# Fitting a minibinder to the loops of a bacterial esterase

The surface this binder covers belongs to a bacterial protein with an SGNH hydrolase-type esterase domain. It consists mostly of loops, bordered by short stretches of helix, and mixes exposed backbone with nonpolar and charged side chains.

The target sequence: MAGQETLRLAVLGDSLTAGYGLAPEEAFPARLEKALREQGCAVRVINAGVSGDTSAGGLARLEWTLADEPHIVLVNLGGNDTLRGLAPEHTRANLDAILTRLRERGVQPILAGMRAPRNFGRDYYIPFDALYPSLAEKHDVPFYPFFLEGVAGVPELNLPDGIHPNAQGVEEIVRRILLVVKDVVTQEKAAIE

The starting design, a helical minibinder of 85 residues: RSDKELIEEFIKEYIEILKNNGVDEKLIEEFKKVLDKLAEKYGGNFKIFMFIVLDHEDLVKLMDKIPSKTQKDIRELKVKFLGKI

The two are predicted to dock like this:
Amino acid sequence: MAGQETLRLAVLGDSLTAGYGLAPEEAFPARLEKALREQGCAVRVINAGVSGDTSAGGLARLEWTLADEPHIVLVNLGGNDTLRGLAPEHTRANLDAILTRLRERGVQPILAGMRAPRNFGRDYYIPFDALYPSLAEKHDVPFYPFFLEGVAGVPELNLPDGIHPNAQGVEEIVRRILLVVKDVVTQEKAAIE
Amino acid sequence: RSDKELIEEFIKEYIEILKNNGVDEKLIEEFKKVLDKLAEKYGGNFKIFMFIVLDHEDLVKLMDKIPSKTQKDIRELKVKFLGKI
Repeated sequence: MAGQETLRLAVLGDSLTAGYGLAPEEAFPARLEKALREQGCAVRVINAGVSGDTSAGGLARLEWTLADEPHIVLVNLGGNDTLRGLAPEHTRANLDAILTRLRERGVQPILAGMRAPRNFGRDYYIPFDALYPSLAEKHDVPFYPFFLEGVAGVPELNLPDGIHPNAQGVEEIVRRILLVVKDVVTQEKAAIE
Repeated sequence: RSDKELIEEFIKEYIEILKNNGVDEKLIEEFKKVLDKLAEKYGGNFKIFMFIVLDHEDLVKLMDKIPSKTQKDIRELKVKFLGKI
């Protein structure tokens, strides 16, 4: 068993991570693992997605995710916060707490952002969208601005509900985020030697 | 309730909020025109209708023409109906 040299990357997220409507091997964590390994990375990707979770839900179960002793946690939460109209400052506070706890534990975070509905109005979506780059700067963490970039609003890349990626949509998400994640995996591998 | 009935209820409450907030009658007619057109196109599927409403360009433009308080009331309506999915 070569587990001592294999990095553990956990994806802390919601239905977009859990793989709603998909086979387990089609979910984002499984496809990200496959793509990283094809790039030569010795990595295991842990699916820590829970359908329906808000940032508060992710925070509440963070210690369970950390029990798997990940070296890296990719955080993608906030989509359900905004669909429920939760105050952006509440989402920001929860993500801030998650990032703070990861740093305290010596775990390398990656933050993947979300965007609020435009029809929620400027007083809502401007502060919501801005919370992600603000937190990435505050914590000096690797940042991918919009998890659903290239997939949101593209019917061919989503399930019939129009909001959950299908298998092809997951492949597109992986393709777009891969460089950011690979760079972090490579840096962490070098650091733990 | 059927998907058609939920959409009709949503539009009715949407228009009532605009009226109760004193939005100009001509502007209310513009909102109603866009909402009715979307209901005609997507009225067989409440879930899809609601997600289309969240980012539809014509509605975003109209939202920019009403006060923040009215925008908040409409956002709360959207959240209420998203909870019915």

On the target, a loop running from A116 to G121 leads into the helical residues R122 to Y125. The binder also reaches the target's L83 and R84, and another loop that holds P160, D161 and I163. All structures and outcomes here are computed predictions, and none comes from an assay. Each mutant is built on the best design so far, called the template, and compared with it.

## Around the target's N119 and D161

The first mutant is H56→D + V60→Q. The binder's H56, in the loop after helix 3, hydrogen-bonds through its backbone to the target's N119. V60, in helix 4, does the same and also rests against target R118 and N119.

Predicted binding is improved, and this mutant becomes the template. Both backbone bonds survive, Q60 stays against R118, and the binder's M63 now meets N119. Aspartate may steady the turn between helices or suit the target's nearby arginines, but this pair alone cannot show which change matters.

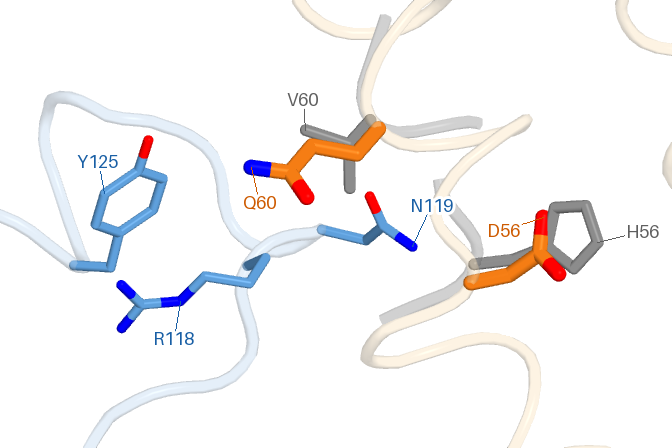
H56→D and V60→Q beside target R118, N119 and Y125, with old side chains in gray, new ones in orange and target residues in blue. Each close-up shows one of several predicted models, with close polar atoms joined by dashes; some don't hold up in repeat predictions, and the text doesn't count them.

Next comes K47→R + L82→M. In binder helix 3, K47 forms a salt bridge with the target's D161, while L82, in helix 5, lies against the target's L83.

Computed binding goes down sharply, and the template stays. R47 only grazes target Y20, D161 and H164, with no salt bridge, and M82 merely brushes L83. The binder's F51 picks up D161, but its M63 loses N119. Arginine keeps the charge, yet its longer, broader side chain may not fit where lysine does. With both positions losing contact, neither can take the blame alone.

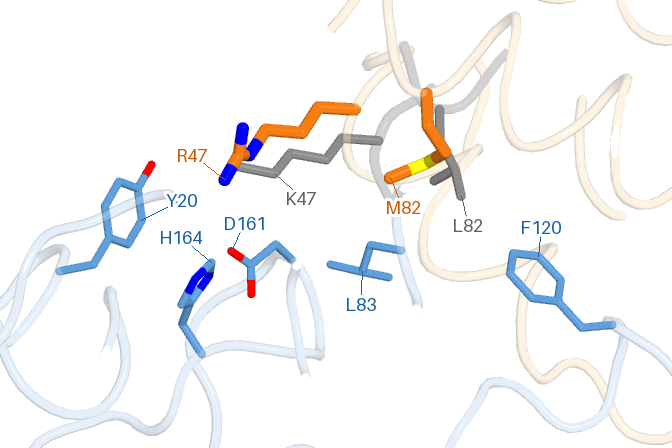
K47→R and L82→M with target Y20, L83, F120, D161 and H164.

K78→F replaces a lysine in binder helix 5 that leans on the target's F120 and hydrogen-bonds to the backbone of N119.

The change is predicted to boost binding and is carried into the template. F78 gives up the hydrogen bond and sits against both N119 and F120, while the binder's L59 also reaches N119. A nonpolar side chain probably suits the surroundings of F120 better than a charge that must be partly stripped of water.

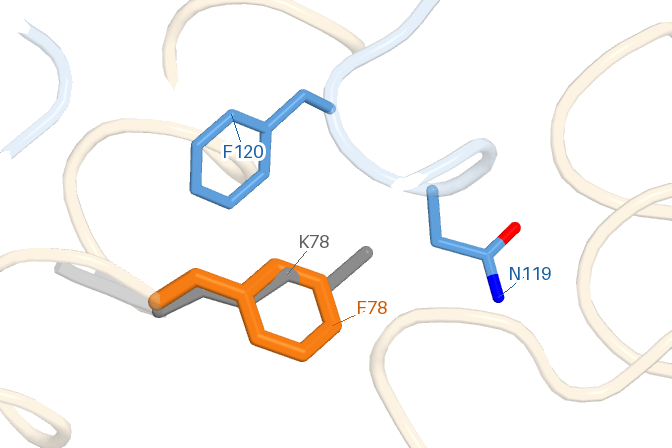
K78→F next to target N119 and F120.

F51→W enlarges an aromatic residue in binder helix 3 that, in the current template, touches the target's L83 and I163.

Predicted binding is unchanged, so F51 stays. Tryptophan keeps both partners, adds target G162 and hydrogen-bonds to the backbone of D161. Farther off, binder D55, Q60 and D64 gain contacts with target R118, Y125 and R122, respectively. However, the binder's I48 loses P160 and D161, so gains and losses may cancel.

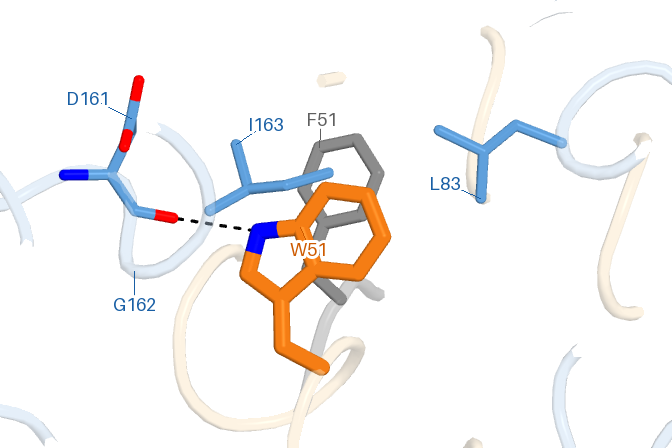
F51→W among target L83, D161, G162 and I163.

## Along the target's R118 to R122

D55→N removes a charge at the end of binder helix 3, where the aspartate hydrogen-bonds to the backbone of target R118.

The swap is predicted to be harmless, but offers no gain and is not kept. Asparagine makes the same bond, and a salt bridge appears between binder D64 and target R122. Position 55 seems to need no charge, which makes sense when its partner is backbone.

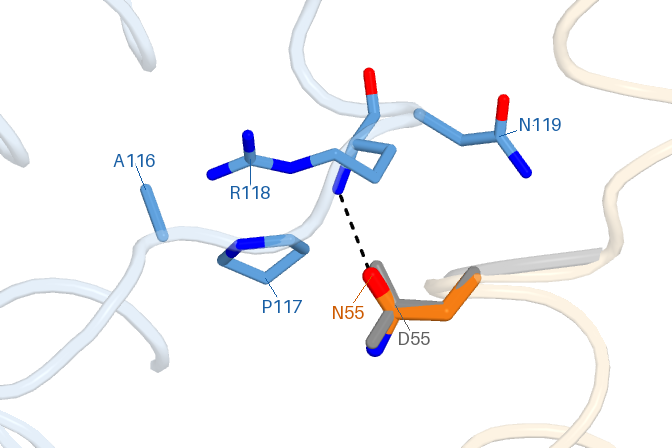
D55→N beside target A116, P117, R118 and N119.

D64→T + Q71→E alters the edge of the interface. D64, in binder helix 4, just reaches the target's R122, and Q71, in helix 5, skims F120, G121 and R122.

In silico, the mutant performs about as well as the template, which stays. T64 remains marginal. E71 settles against G121 and hydrogen-bonds to the backbone of R122, and binder L82 gains target F120. These contacts bring no net benefit, perhaps because polar groups at the rim are equally well served by water.

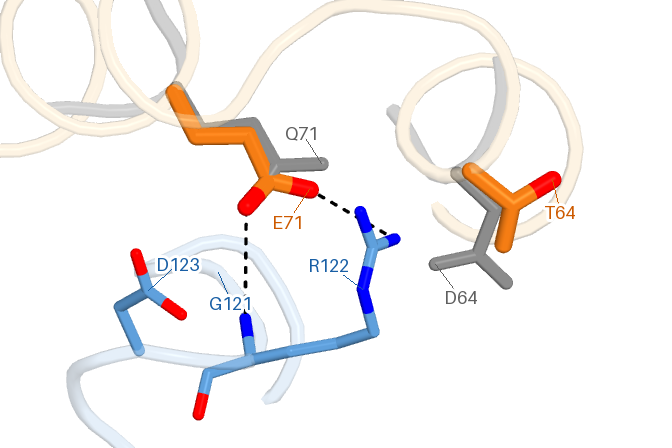
D64→T and Q71→E near target G121, R122 and D123.

## Helices 3 to 5 and the surface around F120

I48→V + V79→I shortens one branched side chain and lengthens another. I48, in binder helix 3, touches the target's P160 and D161, and V79, in helix 5, touches R84 and F120.

Computed binding holds steady, and neither change is adopted. V48 retains only D161, whereas I79 adds target G85 to its contacts. The two effects could offset each other, or both could be too small to matter.

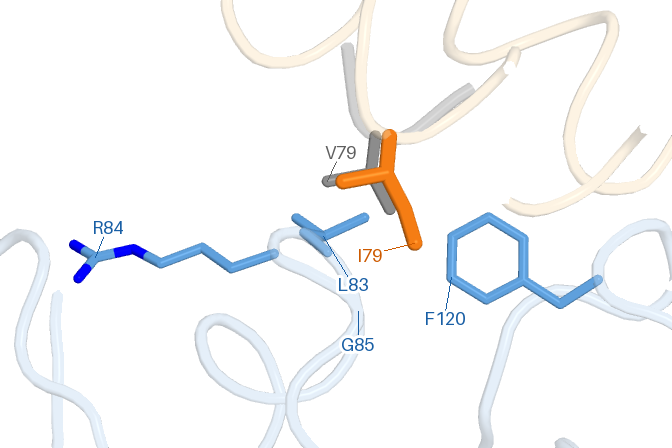
V79→I with target L83, R84, G85 and F120.

In Q60→R + F78→V, the binder's glutamine starts out against target R118, with its backbone bonded to N119, and the phenylalanine covers N119 and F120.

The pair is predicted to be harmless, and the template is unaltered. R60 keeps the glutamine's contacts, while V78 reaches only F120. Binder I48 loses target D161, F51 loses L83, and L54 loses a backbone bond to N119. The contacts do not explain why these losses cost so little, but the result suggests that position 78 can do without a ring.

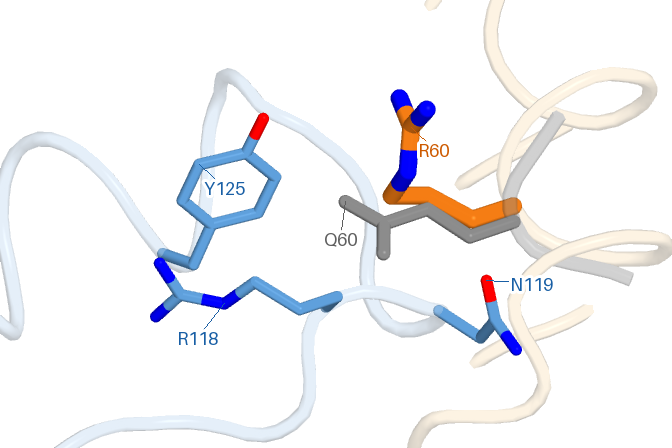
Q60→R near target R118, N119 and Y125.

Q60→L puts a nonpolar side chain at that same helix 4 position, where glutamine lies along target R118 and bonds through its backbone to N119.

Predicted binding stays level, and Q60 is retained. Leucine reproduces both interactions. Different side chains can plausibly rest on the hydrocarbon stem of an arginine, and the hydrogen bond needs only the main chain.

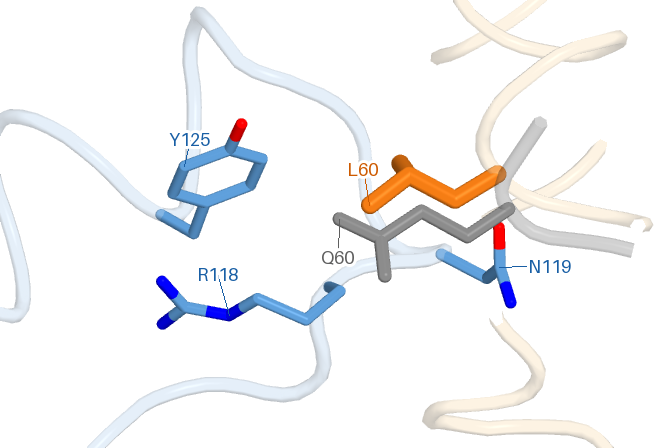
Q60→L near target R118, N119 and Y125.

L54→I moves the branch point of a side chain in binder helix 3. The leucine nestles against target P117 and F120, and its backbone hydrogen-bonds to N119.

This mutant neither outperforms nor underperforms in silico, so leucine remains. I54 keeps P117 and bonds backbone to backbone with R118 and N119. It loses F120, which the binder's L82 now touches, possibly making up the difference.

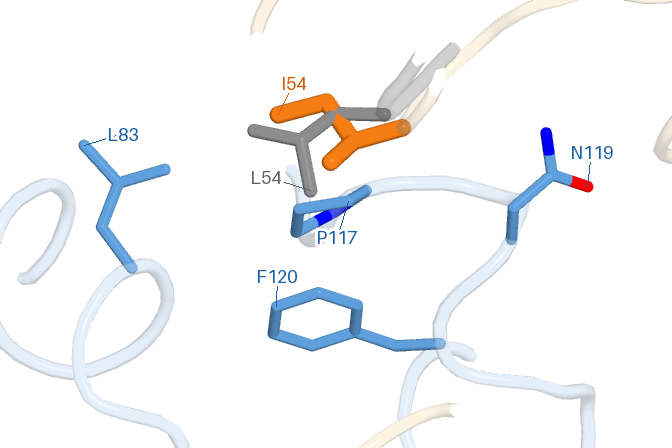
L54→I among target L83, P117, N119 and F120.

Q60→V restores the binder's starting residue in place of the glutamine that contacts target R118 and N119.

Computed binding is essentially the same, and the template keeps Q60. Valine still touches R118 and makes the backbone bond to N119. Because this reversal costs nothing evident, H56→D is the likelier source of the first mutant's gain, although the comparison is made with F78 already present.

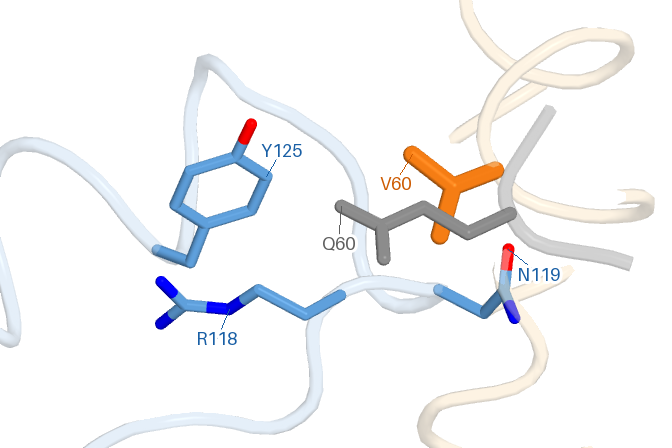
Q60→V near target R118, N119 and Y125.

F78→M exchanges the binder's ring over target N119 and F120 for a flexible nonpolar chain.

It is predicted to be harmless, with no advantage that would displace F78. Methionine covers both target residues, though binder L59 loses its contact with N119 and L54 loses a backbone bond to it. With phenylalanine, methionine and (in a double mutant) valine all comparable, the earlier gain probably comes from replacing lysine with something nonpolar.

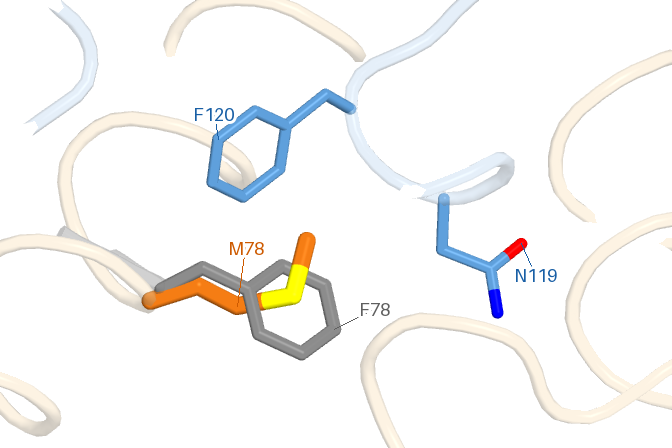
F78→M next to target N119 and F120.

L82→I reshapes the residue near the end of binder helix 5 that rests on the target's L83.

Predicted binding is unchanged, and L82 stays. Isoleucine makes only glancing contact with L83, while binder D64 forms a salt bridge with target R122. A loose fit here is evidently tolerated. That points toward K47→R as the cause of the earlier large drop, though methionine at 82 is not tested alone.

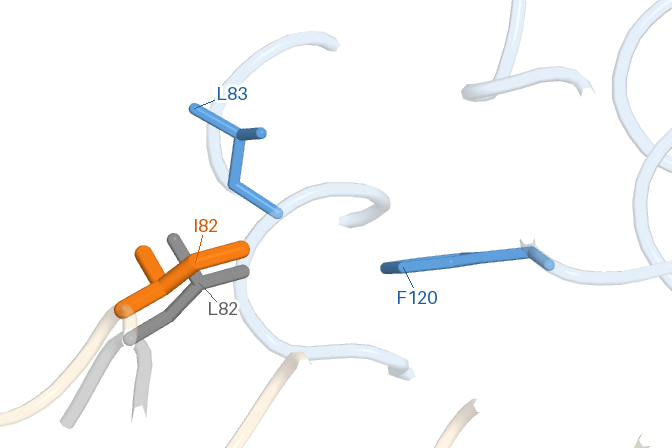
L82→I beside target L83 and F120.

L54→F + R75→E changes two binder residues that meet the target's F120. L54 also touches P117 and bonds to N119. R75, in helix 5, lies against F120 and Y124 and hydrogen-bonds to the backbone of F120.

The mutant underperforms badly in silico and is discarded. F54 keeps the leucine's contacts and adds target L83. E75 still touches both aromatic rings, but the hydrogen bond is gone. Elsewhere, binder Q71 bonds to the backbone of target R122, and I48 loses P160.

The charge reversal is a plausible cause, since glutamate cannot donate a hydrogen bond to a backbone carbonyl and is a poorer partner for aromatic faces. Crowding by F54 is also possible, and the pair does not separate the two.

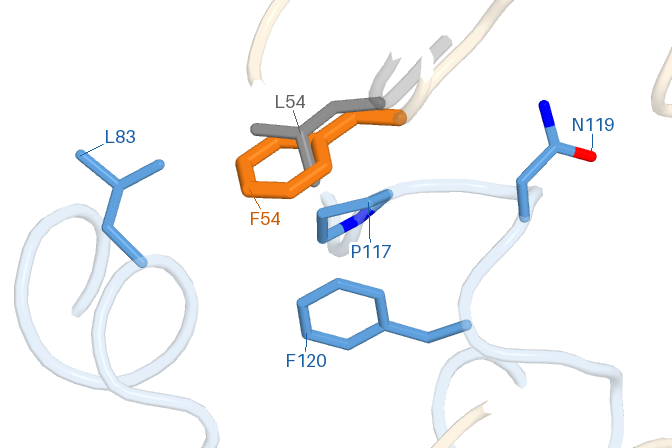
L54→F among target L83, P117, N119 and F120.

## Beside the target's P160 and G121

I48→A trims the side chain in binder helix 3 that touches target P160 and D161.

Computed binding hardly moves, and I48 is retained. Alanine makes no consistent contact with the target, so the isoleucine's contacts probably contribute little.

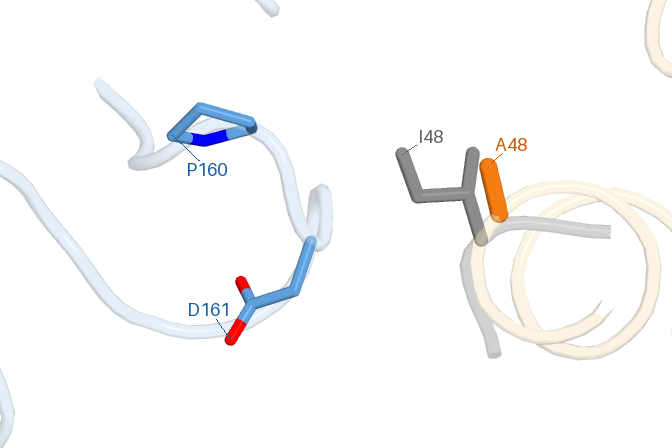
I48→A opposite target P160 and D161.

Q71→N shortens the glutamine in binder helix 5 that lightly touches target F120, G121 and R122.

The change is predicted to be harmless, and the template stands. N71 still skims F120 and G121 but no longer reaches R122, and binder I48 slips away from target P160 and D161. Both sites appear peripheral.

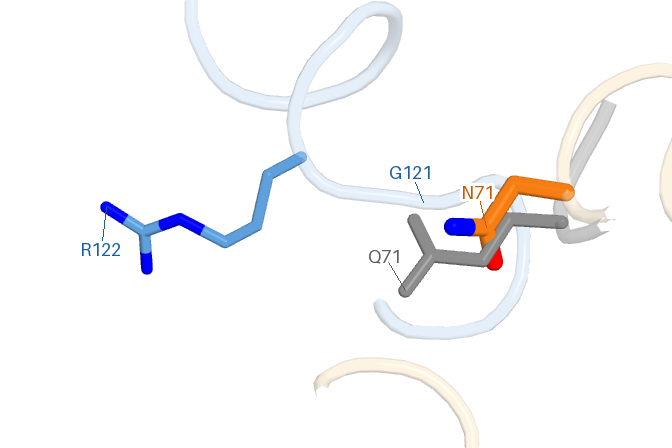
Q71→N near target G121 and R122.

## What this target wants from a binder

The best design carries H56→D + V60→Q + K78→F. It far outperforms the starting design in silico, and its interface is modelled with confidence.

Its sequence: RSDKELIEEFIKEYIEILKNNGVDEKLIEEFKKVLDKLAEKYGGNFKIFMFIVLDDEDLQKLMDKIPSKTQKDIRELFVKFLGKI

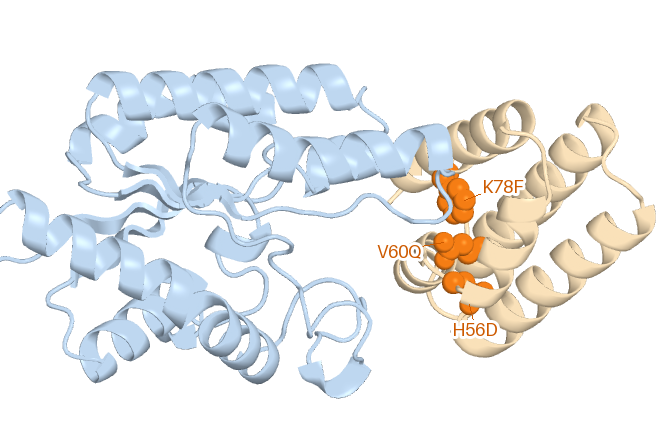
The whole final complex, with the target in pale blue, the binder in pale orange and the side chains that differ from the start as orange spheres.

The predictions favor a binder that wraps the target's R118, N119 and F120. Binder positions 53, 54, 56 and 60 hold N119 through their backbones, with L59 and M63 alongside, and D55 or N55 bonds to the backbone of R118. Aspartate is the favored residue at 56, while 60 accepts glutamine, valine or leucine.

Around the target's F120, the predictions favor nonpolar side chains: phenylalanine or methionine rather than lysine at binder position 78, leucine or isoleucine at 54, and a branched residue at 79. Phenylalanine or tryptophan at 51 covers target L83 and I163. The binder's S68 bonds to target D123 but is never varied, and positions 48, 64, 71 and 82 look permissive for the changes tried.

The predictions also favor keeping the binder's K47 against target D161, although the final model shows contact without the salt bridge, and R75 against F120 and Y124. The combinations to avoid are K47→R + L82→M and L54→F + R75→E. Each loses a polar interaction and is predicted to diminish binding greatly, whereas extra contacts at the rim bring no predicted gain.